Side-chain requirements of a minibinder against a bacterial S23 ribosomal protein

The site on the bacterial S23 ribosomal protein posed a problem of mixed chemistry. Its helices presented nonpolar side chains among lysines and carboxylates, while an adjoining N-terminal loop offered exposed backbone. A binder had to cover the nonpolar surface while compensating polar groups for the water they lost. All structures and binding effects described here were model predictions, and experiments might show otherwise.

Target sequence: MMNKEPAKSFTDLLVWQKAHQFVLLAYRFSGNFPSAEIYGLTSQLRRAAVSIPANISEGFKRKGLADKVRLLNIAQGSLEECRYYLILAQDLGYGDSTTLMLHLEDTSKLLESYTKAIQQKLNS

Starting binder sequence: LGTFSDYGMSKEQQQAAIDEAYKILKKHGALSHINTEEEYEKAKAEIFAVARRYTDDPNKAKDLVDLLYGAVEFSVEENAEENQ

Predicted structure:
Amino acid sequence: MMNKEPAKSFTDLLVWQKAHQFVLLAYRFSGNFPSAEIYGLTSQLRRAAVSIPANISEGFKRKGLADKVRLLNIAQGSLEECRYYLILAQDLGYGDSTTLMLHLEDTSKLLESYTKAIQQKLNS
Amino acid sequence: LGTFSDYGMSKEQQQAAIDEAYKILKKHGALSHINTEEEYEKAKAEIFAVARRYTDDPNKAKDLVDLLYGAVEFSVEENAEENQ
Repeated sequence: MMNKEPAKSFTDLLVWQKAHQFVLLAYRFSGNFPSAEIYGLTSQLRRAAVSIPANISEGFKRKGLADKVRLLNIAQGSLEECRYYLILAQDLGYGDSTTLMLHLEDTSKLLESYTKAIQQKLNS
Repeated sequence: LGTFSDYGMSKEQQQAAIDEAYKILKKHGALSHINTEEEYEKAKAEIFAVARRYTDDPNKAKDLVDLLYGAVEFSVEENAEENQ
């Protein structure tokens, strides 16, 4: 009965929007790291953070549900890398990651639920 | 994070809850690139009320809100694929 308006691109996905916002915040946060980290933790955090919405974007255009899940699982792995890097940055005294960790956790829940919906369809 | 069956929801109940969550998300502009944190939080609170119909546990209700979000997002993505 209800016809849902179709998503026009990956930018219509809330999970993508939250992942993208996390990336922007991670770039600001890591901009305060010591310059000695430019090719270390700064680079690693930014690479992992960008991978989250990048894999969501790629998954949006994939035709097969198994491929979509595989790409979203990669995004989930990159999200966990970011969680570690935020813990490490705070333990090293580079900044207070509390607010950024809350954004990451919100993104993590949205990503898990989106992935689970696809997985349930795949298993049906 | 569990599944809809963890809440005793029939397929009909699942679809009804997904449709209602979609209406709430659309009302708050959360299914477009024009979206604010304030509107997102309002939508979550309204969908939480939907989730509470199926559980008295507030933590389980929060999980069900997340499940409904994912289901709505996948359904609108499915519609995009059909229109390609």

The 84-residue binder met the target mainly through helix 3, with further contacts from helices 1 and 2, the loop between them, and its N-terminus. Each variant was made from, and compared with, the best design so far, termed the template.

1. Against the template, the A30Y/G70S variant roughly tied on predicted affinity and was not retained. In the binder's loop, Tyr30 rested against target Leu14, which alanine had only grazed. In helix 3, Gly70 had lightly touched target Ser113, Tyr114 and Ala117, whereas serine hydrogen-bonded to Ser113 and the Tyr114 backbone. Losses elsewhere, including the contact of binder Phe74 with target Ala117, may have offset these additions.

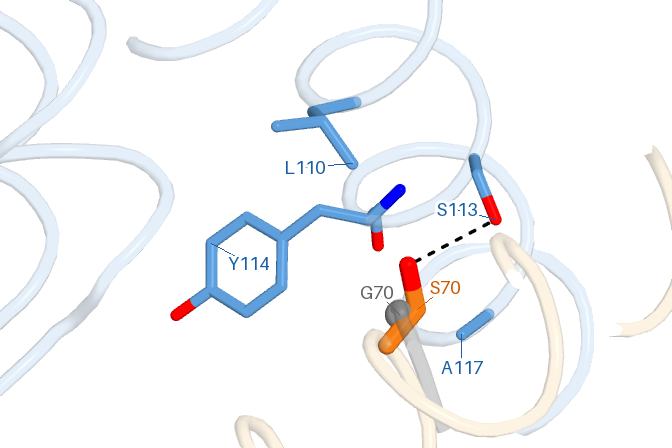
G70S, with the old side chain in gray, the new in orange, and target Leu110, Ser113, Tyr114 and Ala117 in blue. Each close-up shows one of several predicted models, with close polar atoms joined by dashes; the description keeps to bonds found in a majority of the models.

2. The predicted effect of G2E/G70T on affinity was strongly detrimental. Binder Gly2 had brushed target Lys116, and Gly70 had faced the target helix bearing Ser113. The variant could not be placed reliably on the target. A branched threonine may have crowded the two helices, although its effect could not be separated from that of G2E.

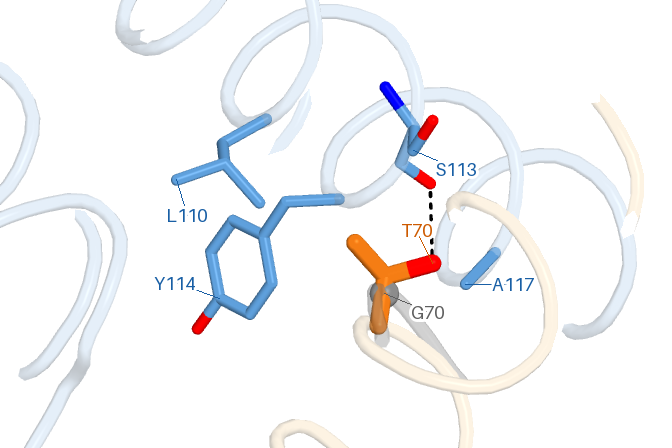
G70T beside target Leu110, Ser113, Tyr114 and Ala117.

3. The helix 3 mutation D66I in the binder was predicted to strengthen binding, and it entered the template. Isoleucine kept the backbone hydrogen bond that aspartate had made to target Ser113 and added packing against target Lys109. A lysine offers a hydrocarbon stem as well as a charge, which probably made a nonpolar neighbor suitable here.

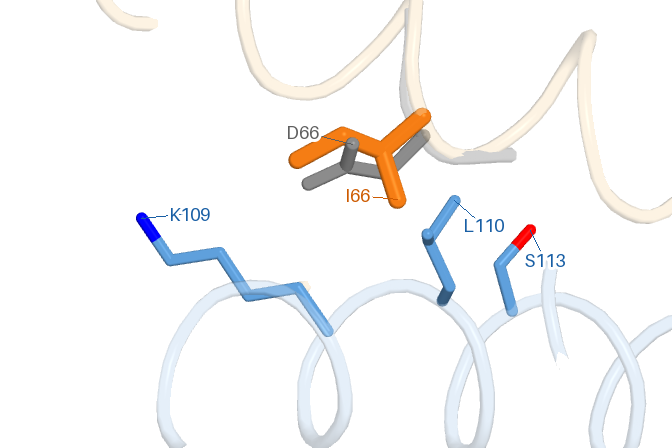
D66I with target Lys109, Leu110 and Ser113.

4. For the binder carrying G70L, modelled association was strongly disfavored relative to the template. Gly70 had approached closely enough for its backbone to hydrogen-bond to target Ser113, and with leucine no dependable binding geometry emerged. As a single mutation, this suggested that the space between the helices could not hold a bulky side chain.

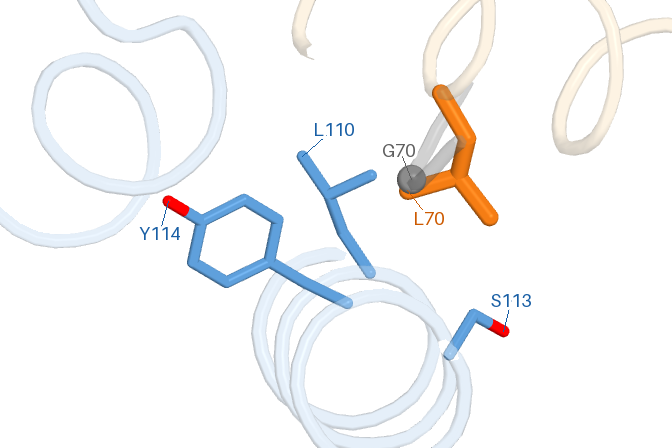
G70L facing target Leu110, Ser113 and Tyr114.

5. The E73K variant lost heavily to the template on predicted affinity. Glu73, in binder helix 3, had lain against target Leu13, Leu14 and Tyr114 and hydrogen-bonded to the backbone of Leu14 and Val15. The lysine variant gave no trustworthy model of the complex. Backbone amides at the start of a helix favor an anionic acceptor, a role that lysine presumably could not fill.

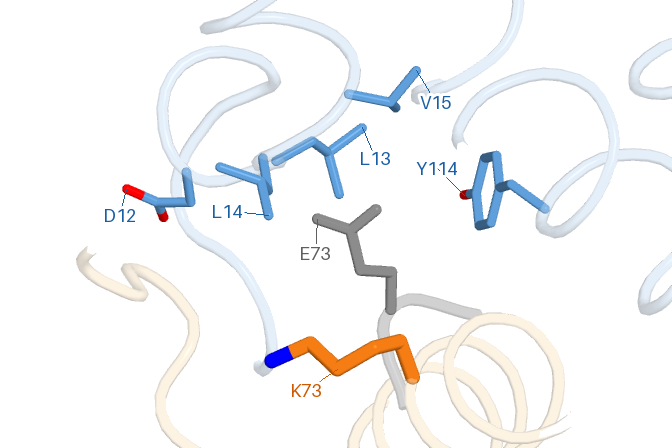
E73K among target Asp12, Leu13, Leu14, Val15 and Tyr114.

6. The computed effect of L1E/N35Y on affinity was detrimental. The binder's N-terminal leucine had covered target Glu112, Ser113 and Lys116, whereas glutamate scarcely reached Lys116. In the binder's loop, Tyr35 exchanged the asparagine's hydrogen bond to target Gln17 for packing on Leu14 and Gln17. Either the lost terminal packing or the altered loop could have been responsible.

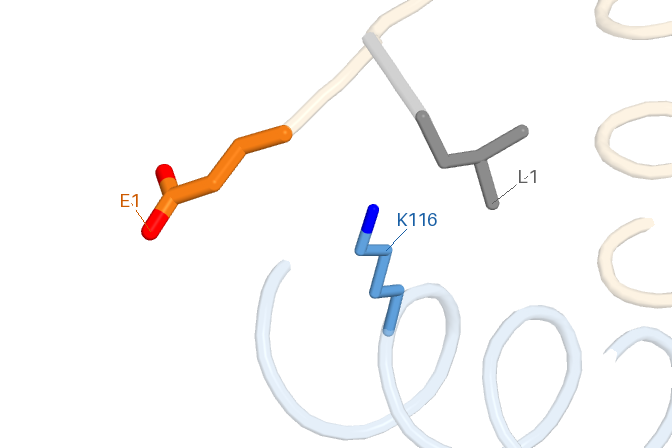
L1E near target Lys116, with the old binder laid onto the new pose.

7. The paired mutations K11H/N35M in the binder were predicted to strengthen binding greatly, and both were carried forward. Position 11, in helix 1, had no persistent target contact as either residue. Met35 hydrogen-bonded to target Gln17, as asparagine had, but through its backbone. Nearby, binder Leu31 gained contacts with target Glu5, Ala7 and Lys8, while binder Ser32 and His33 lost contacts. A resettled loop was a plausible cause, though this variant isolated neither mutation.

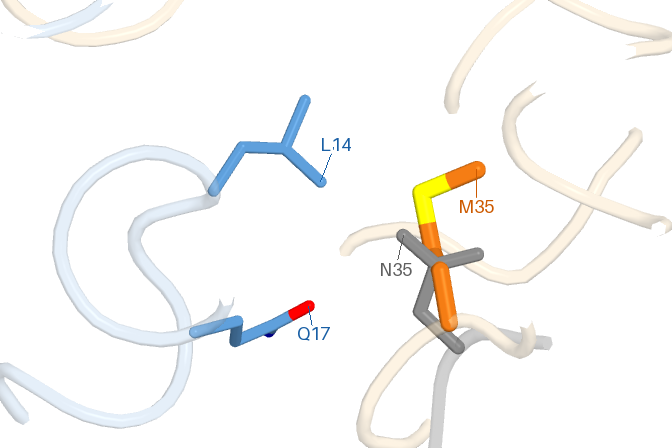
N35M with target Leu14 and Gln17.

8. For the binder carrying E73D, predicted association was favored over the template, and the mutation was kept. Aspartate preserved the packing on target Leu13, Leu14 and Tyr114 and the bonds to the Leu14 and Val15 backbone. Binder Phe74 additionally reached target Tyr114, and binder Ser75 reached target Lys4. The shorter side chain may have drawn helix 3 closer while satisfying the same amides.

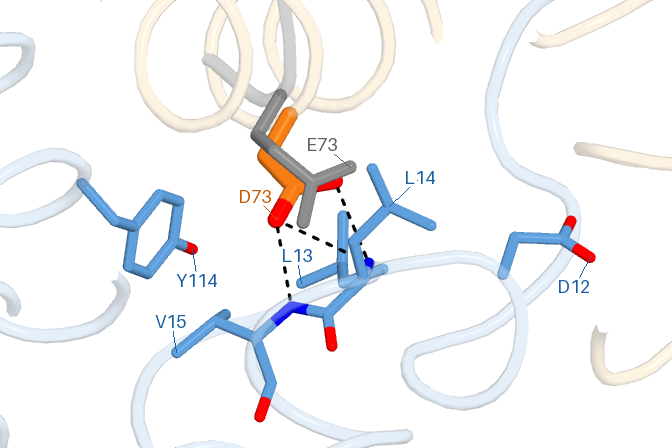
E73D among target Asp12, Leu13, Leu14, Val15 and Tyr114.

9. Against the template, the L31A/D73E variant lost by a wide margin on computed affinity. Binder Ala31 kept the backbone bond to target Lys8 and the contact with Asp12, but gave up leucine's packing on Glu5 and Ala7. Binder Glu73 had the same partners as aspartate, while neighboring Phe74 withdrew from target Tyr114. Because the loss exceeded the earlier gain from E73D, shortening Leu31 probably contributed as well.

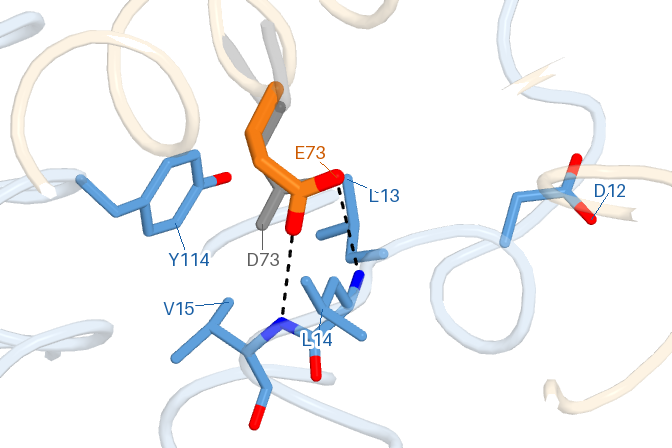
D73E with target Asp12, Leu13, Leu14, Val15 and Tyr114.

10. No appreciable effect on affinity was expected from K23L, so the template stood. Lysine and leucine at this helix 1 position both lay against target Met2, suggesting that the contact relied on hydrocarbon that either could supply.

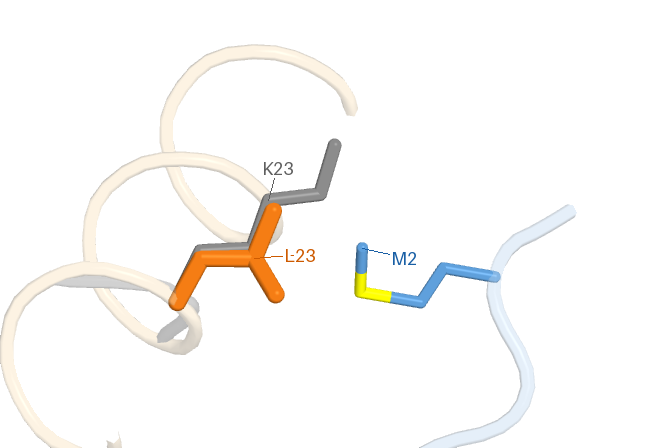
K23L beside target Met2.

11. The helix 3 mutation L67S in the binder was predicted to weaken binding severely. Both residues made a backbone hydrogen bond to target Ser113, so the direct contact did not explain the result. Elsewhere, binder Leu1 lost its packing on target Lys116, and binder Leu31 on target Ala7. Leu67 may have supported the binder's own fold, which a small polar residue would do poorly.

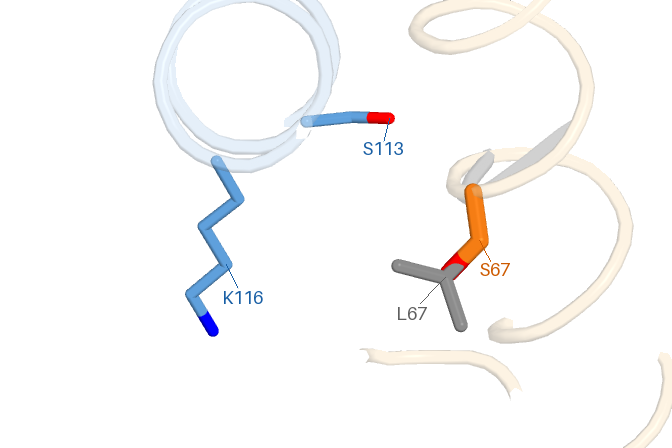
L67S with target Ser113 and Lys116.

12. With E37D/G70N, modelled association was disfavored relative to the template. Shortening Glu37 in binder helix 2 removed its salt bridge to target Lys18, leaving a glancing contact with target Gln21. Binder Asn70 hydrogen-bonded to target Ser113 and the Tyr114 backbone, but the backbone bonds from binder Ile66 and Leu67 to that serine disappeared. Asparagine may have wedged the helices apart, although the broken salt bridge could also have accounted for the loss.

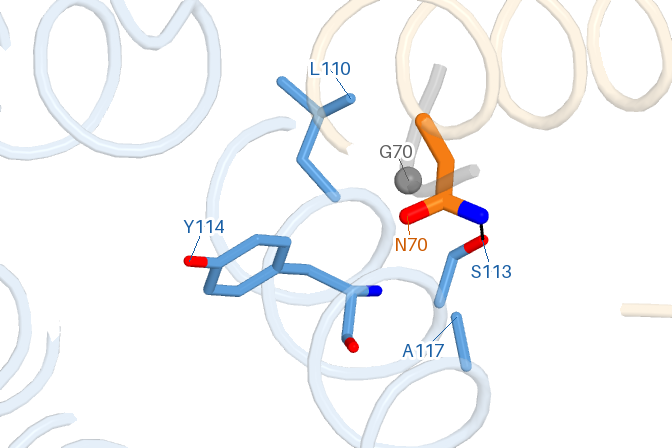
G70N facing target Leu110, Ser113, Tyr114 and Ala117.

13. The Y69I/N79A variant won on predicted affinity and became the template. Both positions lay in binder helix 3. Ile69 covered target Leu14 and Leu110, as tyrosine had, while Ala79 stayed against target Pro6 but gave up a hydrogen bond to the target's Lys4 backbone. Binder Met35 and Ile66 gained packing on target Leu14 and Leu110, respectively. A snugger fit around these leucines, or alanine's preference for helices, might have helped, but neither mutation was tested alone.

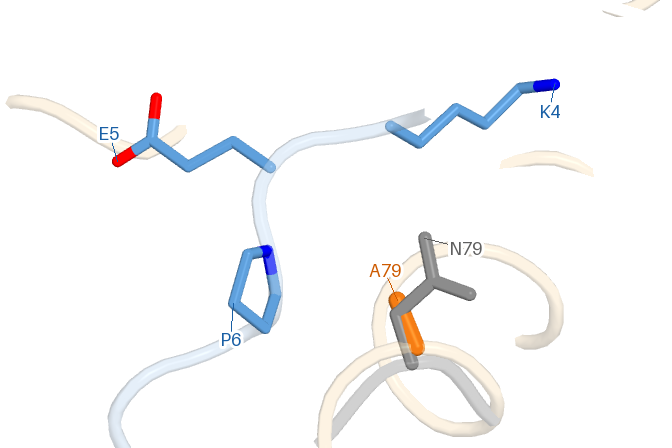
N79A alongside target Lys4, Glu5 and Pro6.

14. The expected effect of L31F/E81M on affinity was negligible, and neither mutation was retained. Binder Phe31 kept the backbone bond to target Lys8 and the packing on Asp12, but not the contact with Glu5. In helix 3, Met81 replaced a salt bridge to target Lys68 with packing on the same residue. The changes were either individually tolerated or mutually compensating.

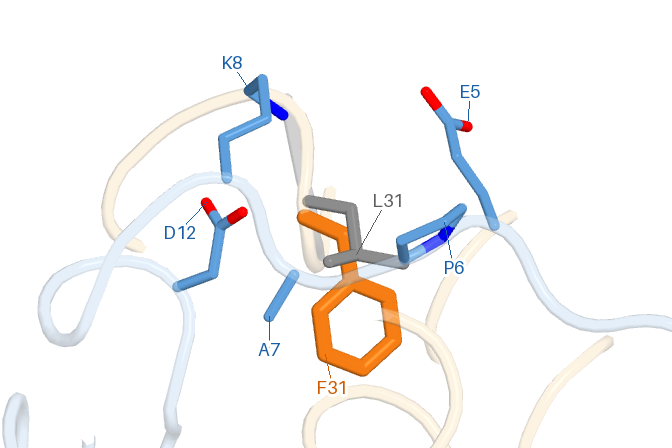
L31F with target Glu5, Pro6, Ala7, Lys8 and Asp12.

15. The helix 1 mutation K23L, now made in the newer template, was predicted to leave binding as it was. Leucine again took over lysine's contact with target Met2, so the charge appeared dispensable, and the template was unchanged.

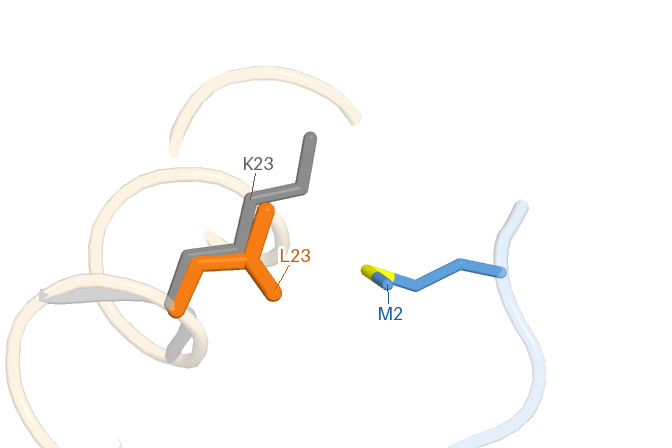
K23L next to target Met2.

16. For the binder carrying K23L/I34P, computed association was on par with the template, which was kept. Leu23 maintained the contact with target Met2. In the binder's loop, Pro34 only skimmed target Gln17, against which isoleucine had packed, implying that this packing contributed little.

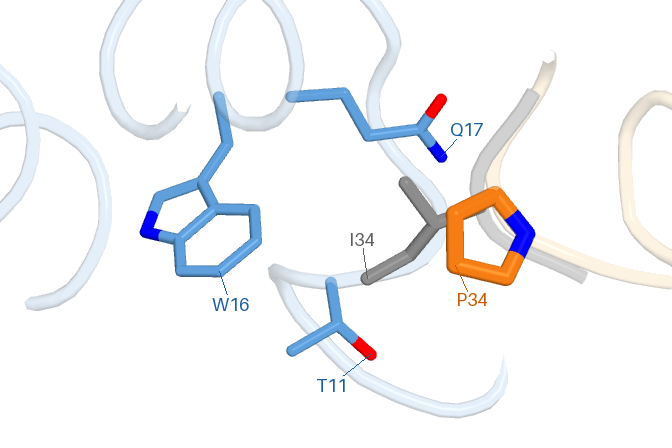
I34P near target Thr11, Trp16 and Gln17.

17. Against the template, the M35N variant lost on predicted affinity. Asparagine still hydrogen-bonded to target Gln17 but lacked methionine's packing on target Leu14. Binder Leu31 moved onto that leucine, abandoning target Glu5, Lys8 and Asp12. This single reversion supported a contribution from Met35 in variant 7, perhaps through positioning of the loop, while leaving the role of binder His11 unresolved.

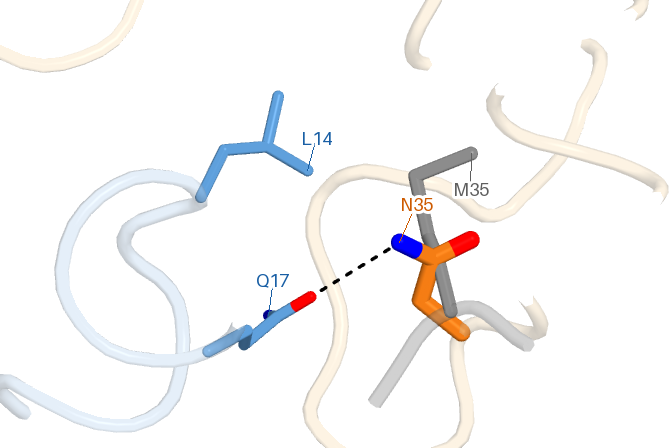
M35N with target Leu14 and Gln17.

18. Essentially no effect on affinity was predicted for F4Q/K23V, and the pair was not adopted. Near the binder's N-terminus, Phe4 had made marginal contact with target Gln120, and glutamine found no steady partner. Binder Val23 lay against target Met2, as lysine had. Both positions appeared permissive.

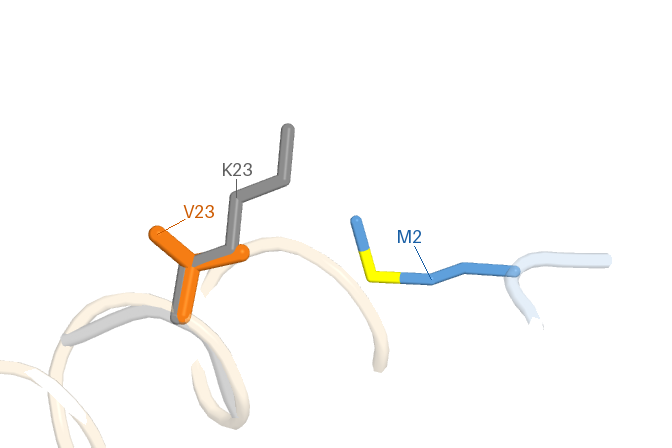
K23V beside target Met2.

The best design overall was variant 13, which carried K11H/N35M/D66I/Y69I/E73D/N79A relative to the start. It was predicted to bind far better than the starting binder, and its interface was modelled with confidence.

Final binder sequence: LGTFSDYGMSHEQQQAAIDEAYKILKKHGALSHIMTEEEYEKAKAEIFAVARRYTDDPNKAKDLVILLIGAVDFSVEEAAEENQ

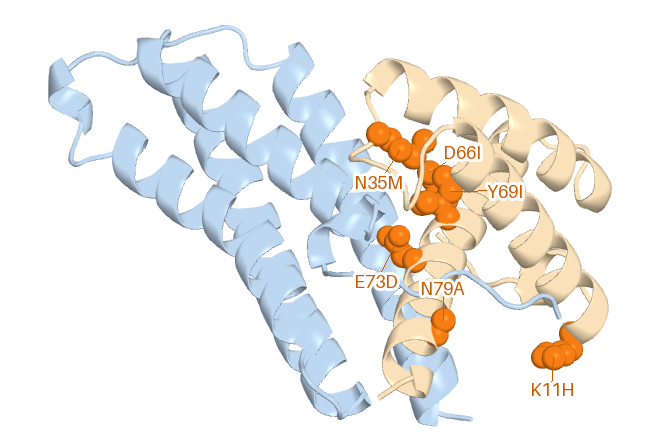
The whole final complex, with the target in pale blue, the binder in pale orange, and side chains that differ from the start as orange spheres.

Taken together, the predictions favored a binder whose helix 3 lay close against the target. Binder position 73 called for a carboxylate, preferably aspartate, to meet the backbone of target Leu14 and Val15. Position 70, opposite target Ser113, suited glycine, with serine tolerated in one paired variant. Nonpolar residues were favored nearby: isoleucine at binder position 66, against target Lys109 and Leu110, and leucine at 67. Binder Ile69 and Ala79 were favored as a pair. Binder Phe74 and Glu77 also engaged the target around Tyr114 but were never varied.

In the binder's loop, the predictions favored methionine at 35 over target Leu14, and probably a large nonpolar residue at 31 against the target's N-terminal segment. Binder position 23 accepted lysine, leucine or valine. The changes to avoid were bulk at 70, a positive charge at 73 and a small polar residue at 67. On the weaker evidence of paired mutations, the predictions also favored keeping the packing of binder Leu1 and the salt bridge from binder Glu37 to target Lys18.